# Tuning a nanobody against the BAH domain of a maize DNA methyltransferase

Target, the BAH domain of Zea mays DNA (cytosine-5)-methyltransferase 2: IVYCLGDDVYVKAGENEADYIGRITEFFEGTDRCHYFTCRWFFRAEDTVINSLVSINVDGHKHDPRRVFLSEEKNDNVLDCIISKVKIVHVDPNMDPKAKAQLIEHCDLYYDMSYSVAYSTFANIS

Starting nanobody: QVQLQESGGGLVQPGGSLRLSCAASGFTSSDYNMYWVRQAPEKGLEWVSTINRIYGRKYYKDSVKGRFTVSRDNAKNTLYLQMNSLKPEDAAQYYCAKGRFLGLTDPEDLGDFDYRGQGTQVTVSS

Modelled complex:
Amino acid sequence: IVYCLGDDVYVKAGENEADYIGRITEFFEGTDRCHYFTCRWFFRAEDTVINSLVSINVDGHKHDPRRVFLSEEKNDNVLDCIISKVKIVHVDPNMDPKAKAQLIEHCDLYYDMSYSVAYSTFANIS
Amino acid sequence: QVQLQESGGGLVQPGGSLRLSCAASGFTSSDYNMYWVRQAPEKGLEWVSTINRIYGRKYYKDSVKGRFTVSRDNAKNTLYLQMNSLKPEDAAQYYCAKGRFLGLTDPEDLGDFDYRGQGTQVTVSS
Repeated sequence: IVYCLGDDVYVKAGENEADYIGRITEFFEGTDRCHYFTCRWFFRAEDTVINSLVSINVDGHKHDPRRVFLSEEKNDNVLDCIISKVKIVHVDPNMDPKAKAQLIEHCDLYYDMSYSVAYSTFANIS
Repeated sequence: QVQLQESGGGLVQPGGSLRLSCAASGFTSSDYNMYWVRQAPEKGLEWVSTINRIYGRKYYKDSVKGRFTVSRDNAKNTLYLQMNSLKPEDAAQYYCAKGRFLGLTDPEDLGDFDYRGQGTQVTVSS
């Protein structure tokens, strides 16, 4: 039940919405004396432009629900909004397919690309 | 200093369209839930739409779904409300509002915001 810098967490979302997914980069106490954390967001495919492309069926491939995309988007959150830790694995985009399958077998989520909100683009992460 | 400046209101016939703008300054609007709310004369404040700080998820009051679209231009720090197929019951003073640092658990919770602008008047008449 101890959270540390660099931990990946599910964060409380609105009613009827999938939880947010973040990597903790800072803890602090605000001027209101409440306890907060800052995190970088991971995006699910449905929250990116890929969701639009899949809806149009431009590539015909099924999304992997465990694949997420690391972003530079950050927000501060009340500490009480953390639900639980999540195991997120970085997959090298050049990794042998068999090695990748073994690596992600026991993870909750994985990422191999970043997502830029400003440009709506994806980039490999080595 | 937090400031919100609404514009784009006016007189329109039923079935017409308007696009409201909300220029934000003194804070980064993408760090917060942002709301459109409205108030008709001698009536209470009514929630219209929310755009979430995380992933930009969008929520609408049932009576405006399909007719209104909220959006945000992060480069301009500006929130928009495109209103189509306007009805007499949509006539009101429209305000944009900045959510508190705490996340919103209910997108229509009018107590969640800490600042709003001066508003812009929307009049719908035959």

The site centred on target aromatics Tyr20, Trp41 and Phe43, flanked by acidic target residues Glu17 and Asp47 and a target strand running from Lys74 to Val78. The nanobody's CDR2 covered the aromatics and acids, while CDR3 met the strand and target Tyr36.

Target residues are labelled as such, and all others belong to the nanobody. Numbering is sequential along each chain and follows no antibody scheme. Each mutant was made from and compared with the parent, the best design at that point. All structures and binding effects were computed, and none came from experiment.

## 1. p.Asn52Arg

Asn52 in CDR2 hydrogen-bonded to target Tyr20. Its replacement with arginine was predicted to be deleterious. The mutant could not be placed reliably on the target, perhaps because arginine was too long for this close polar contact.

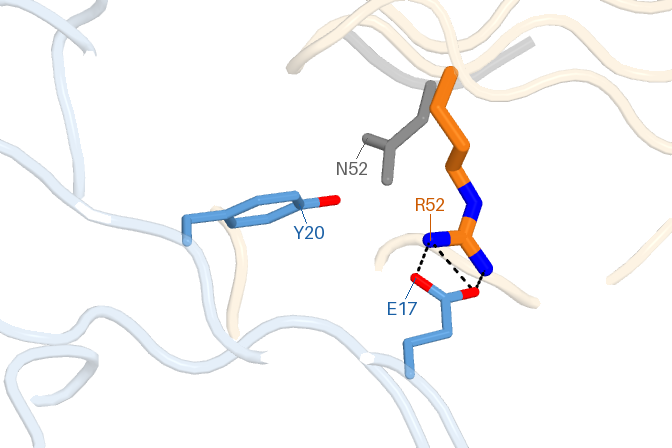
p.Asn52Arg near target Glu17 and Tyr20, with the old side chain gray, the new one orange and target residues blue. Here and below, any dashes link polar atoms that lie close in one sampled model; the text counts only contacts that most of the models share.

## 2. p.Asp31Asn, p.Tyr55Phe, p.Leu102Arg

Asp31 in CDR1 grazed target Lys74 and Asn75, and Leu102 in CDR3 rested on target Val78. Tyr55 lay against target Tyr20, Phe42, Phe43 and Asp47, hydrogen-bonding to the target backbone at Ile21 and Phe42. This mutant was expected to be a weaker binder. No dependable pose emerged, although putting a charge where leucine met valine was one plausible cost.

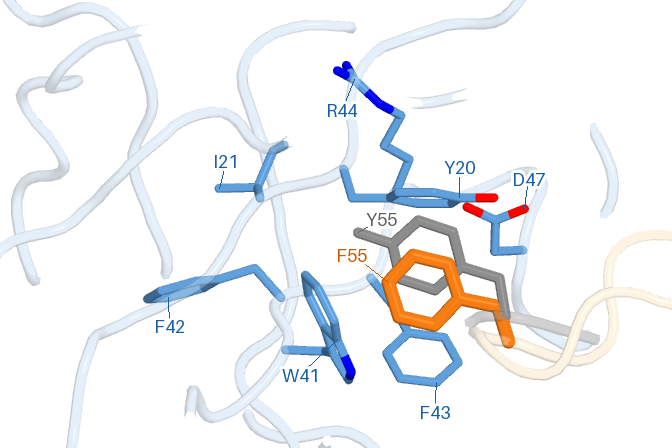
p.Tyr55Phe among target Tyr20, Ile21, Phe42, Phe43 and Asp47.

## 3. p.Asp31Leu, p.Arg57Phe, p.Tyr59Lys

Arg57 formed salt bridges with target Glu17 and Asp47, Tyr59 leaned on that same glutamate, and Asp31 sat at the rim. Together the replacements were predicted to be deleterious. The new contacts were uncertain, but phenylalanine could not have supplied arginine's salt bridges.

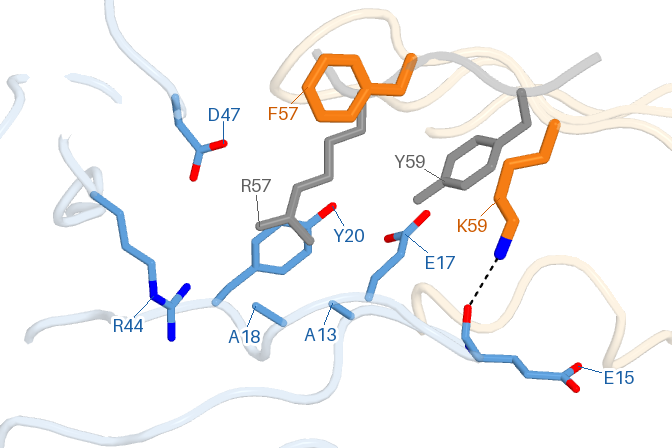
p.Arg57Phe and p.Tyr59Lys beside target Glu17, Tyr20, Arg44 and Asp47.

## 4. p.Asp31Asn, p.Tyr55Phe, p.Leu102Phe

In the parent, Asp31 skimmed the target strand, Tyr55 sat among the target aromatics and Leu102 touched target Val78. The mutant was expected to be a much stronger binder and became the parent.

In a shifted pose, Phe102 lay against target Tyr20, Trp41 and Asn75 and made a backbone-to-backbone hydrogen bond with target Asp76. Phe55 lost tyrosine's hydrogen bonds but contacted target Tyr20, Trp41, Phe43 and Asp47, while Asn31 stayed marginal. Tyr59 gained a hydrogen bond to target Tyr20, and Arg53 lost its bonds to target Asp76 and Asn77.

Mutant 2 differed only at position 102, so phenylalanine was clearly preferred to arginine there, probably because its ring suited the aromatic surface. The effects of the other two replacements were not isolated.

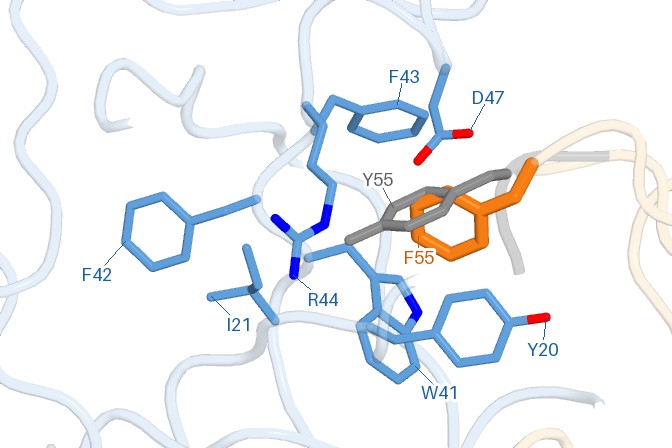
p.Tyr55Phe with target Tyr20, Trp41, Phe43 and Asp47.

## 5. p.Phe102Pro

Phe102 joined ring contacts on target Tyr20 and Trp41 to a backbone bond with target Asp76. Proline here was predicted to be strongly deleterious, and the binding mode became uncertain. Having neither an aromatic ring nor a backbone NH, proline may have undermined both kinds of contact.

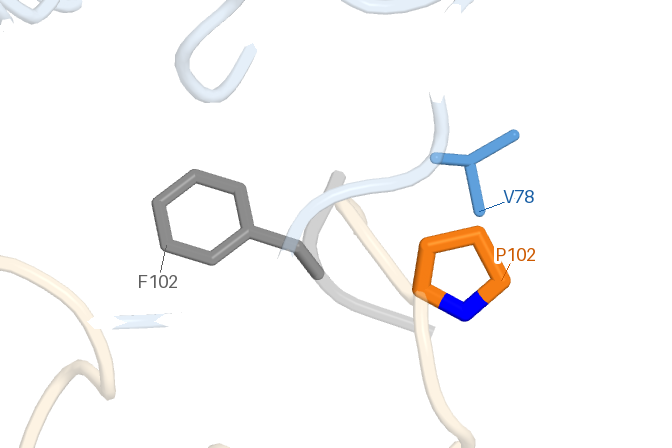
p.Phe102Pro near target Val78, with the parent overlaid on the mutant's pose.

## 6. p.Asn52Arg, p.Ile54Pro, p.Glu108Arg

Asn52 bonded to target Tyr20, Ile54 touched target Phe43, and Glu108 in CDR3 had no lasting target contact. A weaker binder was expected from this combination.

Arg52 reached target Glu17 and the backbone of target Ala13, and Pro54 met target Tyr20 and Trp41. The nanobody moved, however, and Arg57 and Tyr59 lost packing contacts. The new salt bridge apparently did not repay that disruption.

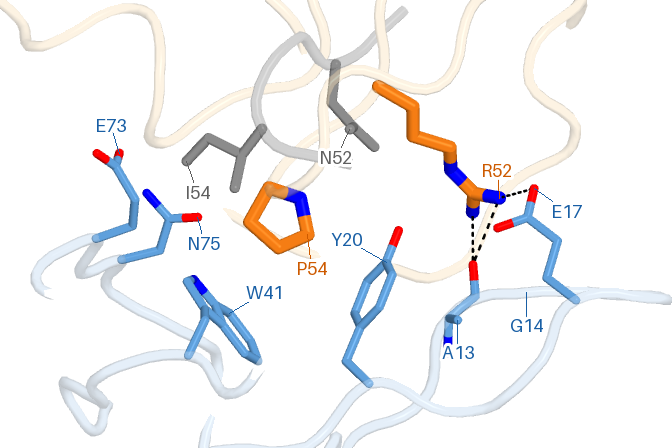
p.Ile54Pro and p.Asn52Arg near target Ala13, Glu17, Tyr20 and Trp41.

## 7. p.Asn52Arg, p.Ile54Pro, p.Leu104Glu

The same CDR2 residues, which met target Tyr20 and Phe43, were replaced along with Leu104, which brushed target Lys12, Val78 and Cys81. The set was predicted to be deleterious. Arg52 again paired with target Glu17, while Glu104 only grazed target Lys12 and Tyr20. Arg57 and Tyr59 lost the same packing in a shifted pose, pointing to the shared CDR2 replacements.

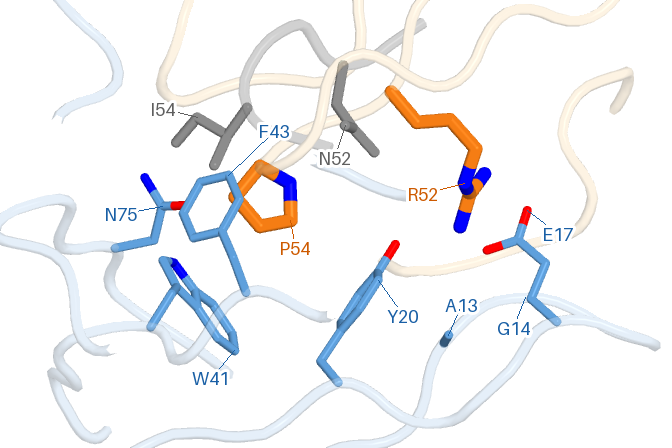
p.Ile54Pro and p.Asn52Arg beside target Glu17, Tyr20, Trp41 and Phe43.

## 8. p.Asn52Tyr, p.Phe102Asn, p.Leu104Trp

Asn52 and Phe102 both engaged target Tyr20, whereas Leu104 was peripheral. This mutant was expected to be a far weaker binder, and it had no trustworthy placement. Either loss of the ring at 102 or added bulk at the other positions could have been responsible.

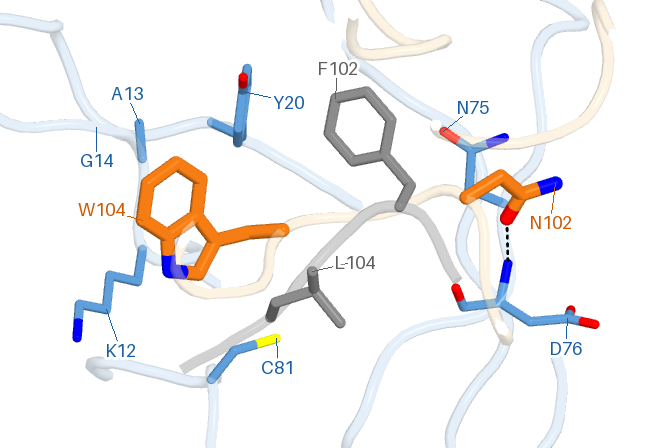
p.Phe102Asn and p.Leu104Trp with target Lys12, Tyr20, Asn75 and Asp76.

## 9. p.Asn52Tyr, p.Tyr59His, p.Gly103Lys

Asn52 and Tyr59 hydrogen-bonded to target Tyr20, with Tyr59 also engaging target Gly14 and Glu17. The Gly103 backbone bonded to target Asn77 and Val78. The replacements were predicted to be highly deleterious. The geometry was unresolved, but they may have disturbed the CDR2 hydrogen bonds or crowded the strand that glycine had approached closely.

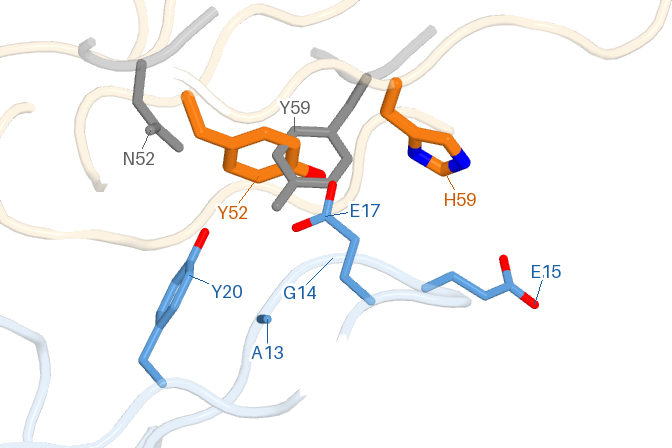
p.Tyr59His and p.Asn52Tyr near target Gly14, Glu17 and Tyr20.

## 10. p.Phe55Trp

Phe55 nestled among target Tyr20, Trp41, Phe43 and Asp47. With tryptophan there, the nanobody was expected to be a much weaker binder. No convincing complex was modelled, suggesting that a space suited to a single ring could not take the larger indole.

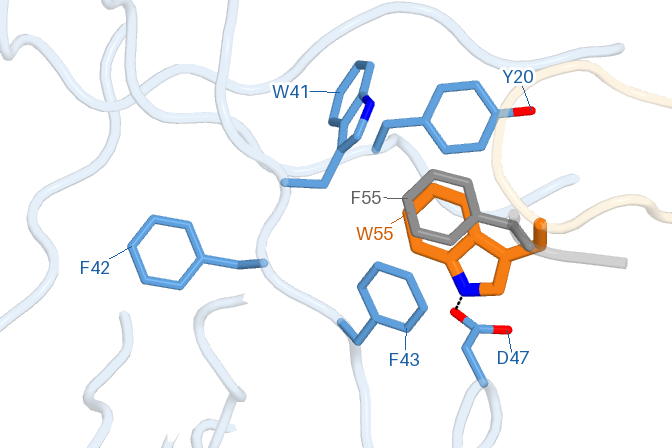
p.Phe55Trp among target Tyr20, Trp41, Phe42, Phe43 and Asp47.

## 11. p.Arg57Trp, p.Tyr59Arg, p.Leu104Met

Arg57 bridged target Glu17 and Asp47, Tyr59 bonded to target Glu17 and Tyr20, and Leu104 lay at the edge. The predicted effect was strongly deleterious, with no reliable pose. As in mutant 3, a positive charge at 59 did not seem to substitute for one at 57, although neither mutant tested that alone.

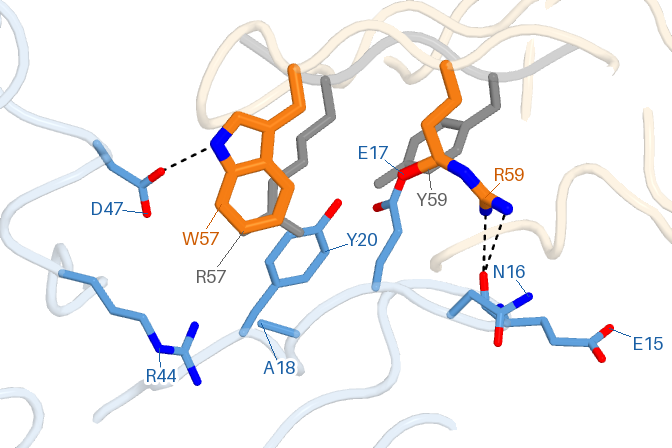
p.Arg57Trp and p.Tyr59Arg beside target Glu17, Tyr20, Arg44 and Asp47.

## 12. p.Ile54Pro, p.Gly99Ala, p.Arg100Tyr

Ile54 rested on target Phe43, while Gly99 and Arg100 in CDR3 made no persistent target contact. These replacements were predicted to be beneficial, and all three passed into the new parent.

Pro54 contacted target Trp41, Phe43 and Glu73. Its neighbour Arg53 gained a salt bridge to target Glu73 and hydrogen bonds to target Asn75 and the backbone of target Lys74, though Gly103 and Thr105 gave up some contacts. Proline may have shaped CDR2 to present Arg53. Ala99 and Tyr100 had no steady target partners but could have helped indirectly.

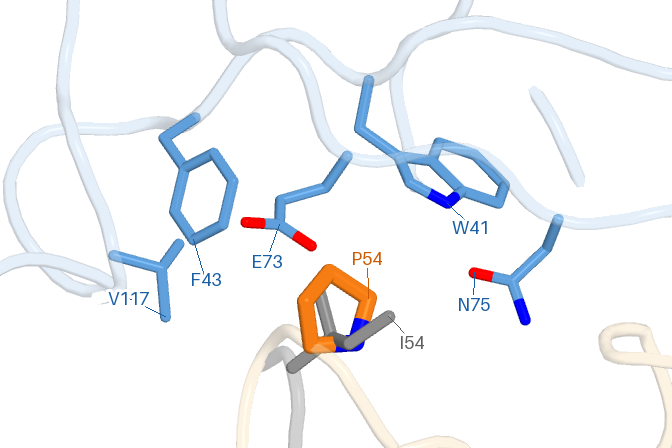
p.Ile54Pro with target Trp41, Phe43, Glu73 and Asn75.

## 13. p.Asn52Phe, p.Phe55Pro, p.Phe102Leu

Asn52, Phe55 and Phe102 all met target Tyr20, and both rings also touched target Trp41. The mutant was expected to be a far weaker binder than its parent. Its position on the target was unclear, plausibly because a hydrogen bond and two central rings were removed at once.

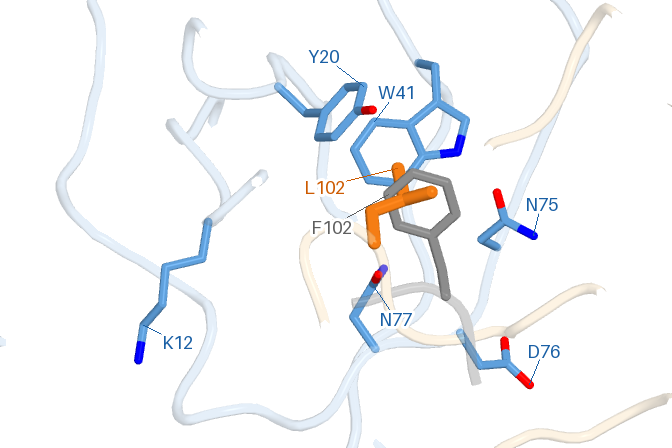
p.Phe102Leu near target Tyr20, Trp41, Asn75 and Asp76.

## 14. p.Glu108Arg

Glu108 had no stable partner on the target. Reversing its charge was predicted to be neutral, and the parent was kept. Arg108 found no partner either, which probably explained the indifference, although Leu104 settled against target Lys12.

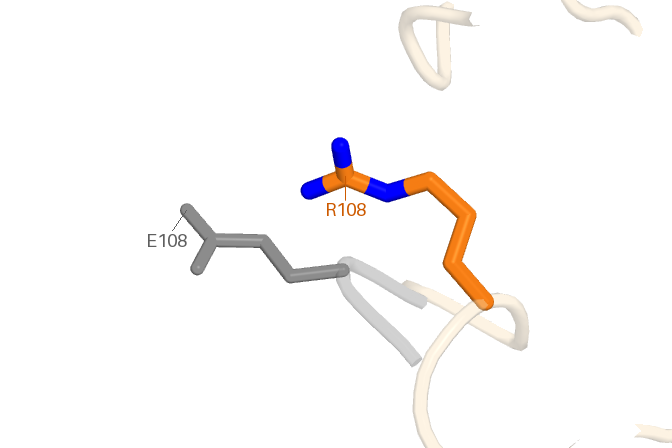
p.Glu108Arg with the parent overlaid on the mutant's pose and no target residue close enough to draw.

## 15. p.Asn52Arg

Asn52 still hydrogen-bonded to target Tyr20 in the parent containing Pro54. In this background, arginine was predicted to be strongly deleterious.

Arg52 formed a salt bridge with target Glu17, but the pose shifted and Arg53 lost its bonds to target Glu73, Lys74 and Asn75. New hydrogen bonds from CDR1 to target Asn75 evidently did not compensate. This single replacement made Arg52 a likely culprit in mutants 6 and 7 too: an attractive charge pair can cost more than it gives if the interface must move to accommodate it.

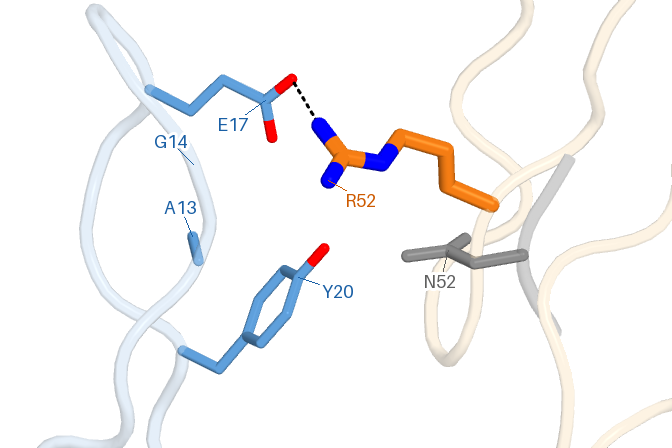
p.Asn52Arg beside target Ala13, Gly14, Glu17 and Tyr20.

## 16. p.Tyr59Leu, p.Phe101Tyr, p.Phe102Gln

Tyr59 bonded to target Glu17 and Tyr20, Phe101 lay on target Tyr36 and Asp76, and Phe102 covered target Tyr20 and Trp41. The result was expected to be a weaker binder.

Tyr101 kept the same partners, and Gln102 kept most, including the backbone bond to target Asp76. Leu59 still touched target Glu17 but made neither hydrogen bond. That loss, or a polar amide against the target aromatics, could account for the decline.

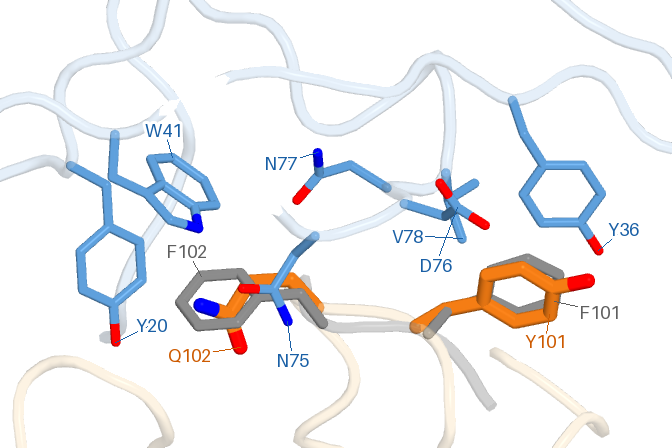
p.Phe102Gln and p.Phe101Tyr with target Tyr20, Tyr36, Trp41 and Asp76.

## 17. p.Phe101Leu

Phe101 sat against target Tyr36 and Asp76. The replacement with leucine was predicted to be beneficial and was carried forward. Leu101 touched the same residues, and Arg57 gained packing against target Glu17. A smaller side chain may have fitted more easily, but the contacts did not clearly explain the gain.

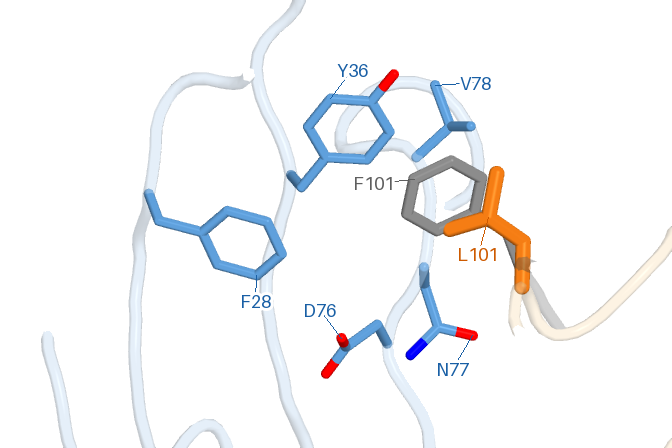
p.Phe101Leu near target Phe28, Tyr36, Asp76 and Val78.

## 18. p.Arg57Asn, p.Phe102Ser, p.Leu104Gln

Arg57 paired with target Glu17 and Asp47, Phe102 contacted target Tyr20, Trp41 and Asn75, and Leu104 just reached target Lys12. A much weaker binder was expected, and no pose could be trusted. Small neutral side chains at 57 and 102 presumably sacrificed both the charge pairing and the aromatic packing.

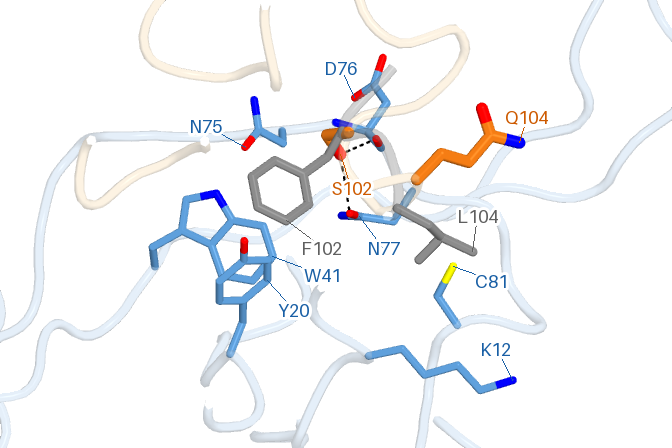
p.Phe102Ser and p.Leu104Gln beside target Lys12, Tyr20, Trp41 and Asn75.

## 19. p.Pro54Ile, p.Phe55Pro, p.Tyr100Arg

Pro54 and Phe55 both leaned on target Trp41 and Phe43, while Tyr100 lightly met target Asn75 and Asp76. This combination was predicted to be highly deleterious, leaving the complex poorly defined. Since Ile54 and Arg100 had been tolerated in earlier parents, proline in place of the ring at 55 was the likeliest cause.

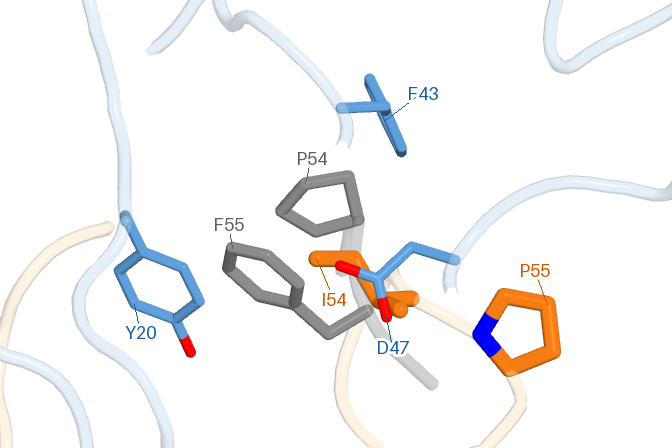
p.Pro54Ile and p.Phe55Pro near target Tyr20, Phe43 and Asp47, with the parent overlaid on the mutant's pose.

## The final design and what the target wanted

The best design overall was mutant 17: QVQLQESGGGLVQPGGSLRLSCAASGFTSSNYNMYWVRQAPEKGLEWVSTINRPFGRKYYKDSVKGRFTVSRDNAKNTLYLQMNSLKPEDAAQYYCAKAYLFGLTDPEDLGDFDYRGQGTQVTVSS

It carried p.Asp31Asn, p.Ile54Pro, p.Tyr55Phe, p.Gly99Ala, p.Arg100Tyr, p.Phe101Leu and p.Leu102Phe. Its interface was modelled with confidence, and it was expected to be a much stronger binder than the starting nanobody.

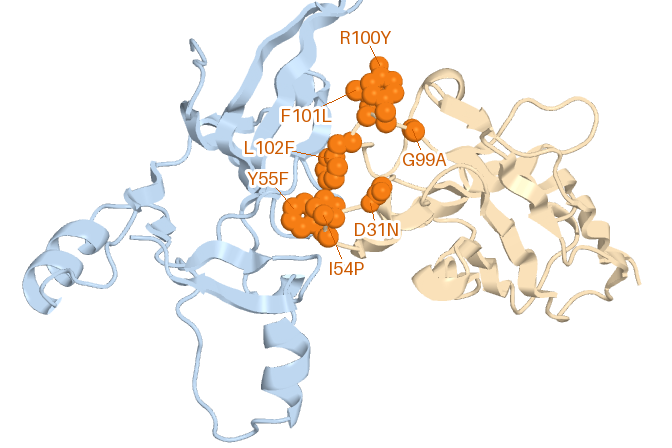
The whole final complex, with the target pale blue, the nanobody pale orange and side chains that differ from the start as orange spheres.

The predictions favored phenylalanines at 55 and 102 against target Tyr20 and Trp41, with leucine at 101 beside target Tyr36. Around that core they favored specific polar partners: a small Asn52 bonding to target Tyr20, Arg57 spanning target Glu17 and Asp47, and Tyr59 bonding to target Glu17 and Tyr20. Pro54, with Arg53 reaching target Glu73, belonged to the preferred arrangement, though its own contribution was never isolated.

They disfavored arginine at 52, tryptophan at 55, and proline or arginine at 102. Every combination that replaced Arg57 or Tyr59 also fared worse, while reversing the charge at 108 made little difference. Overall, the predictions favored well-fitted hydrophobic side chains on the aromatic patch, with the surrounding hydrogen bonds and salt bridges at 52, 57 and 59 left intact.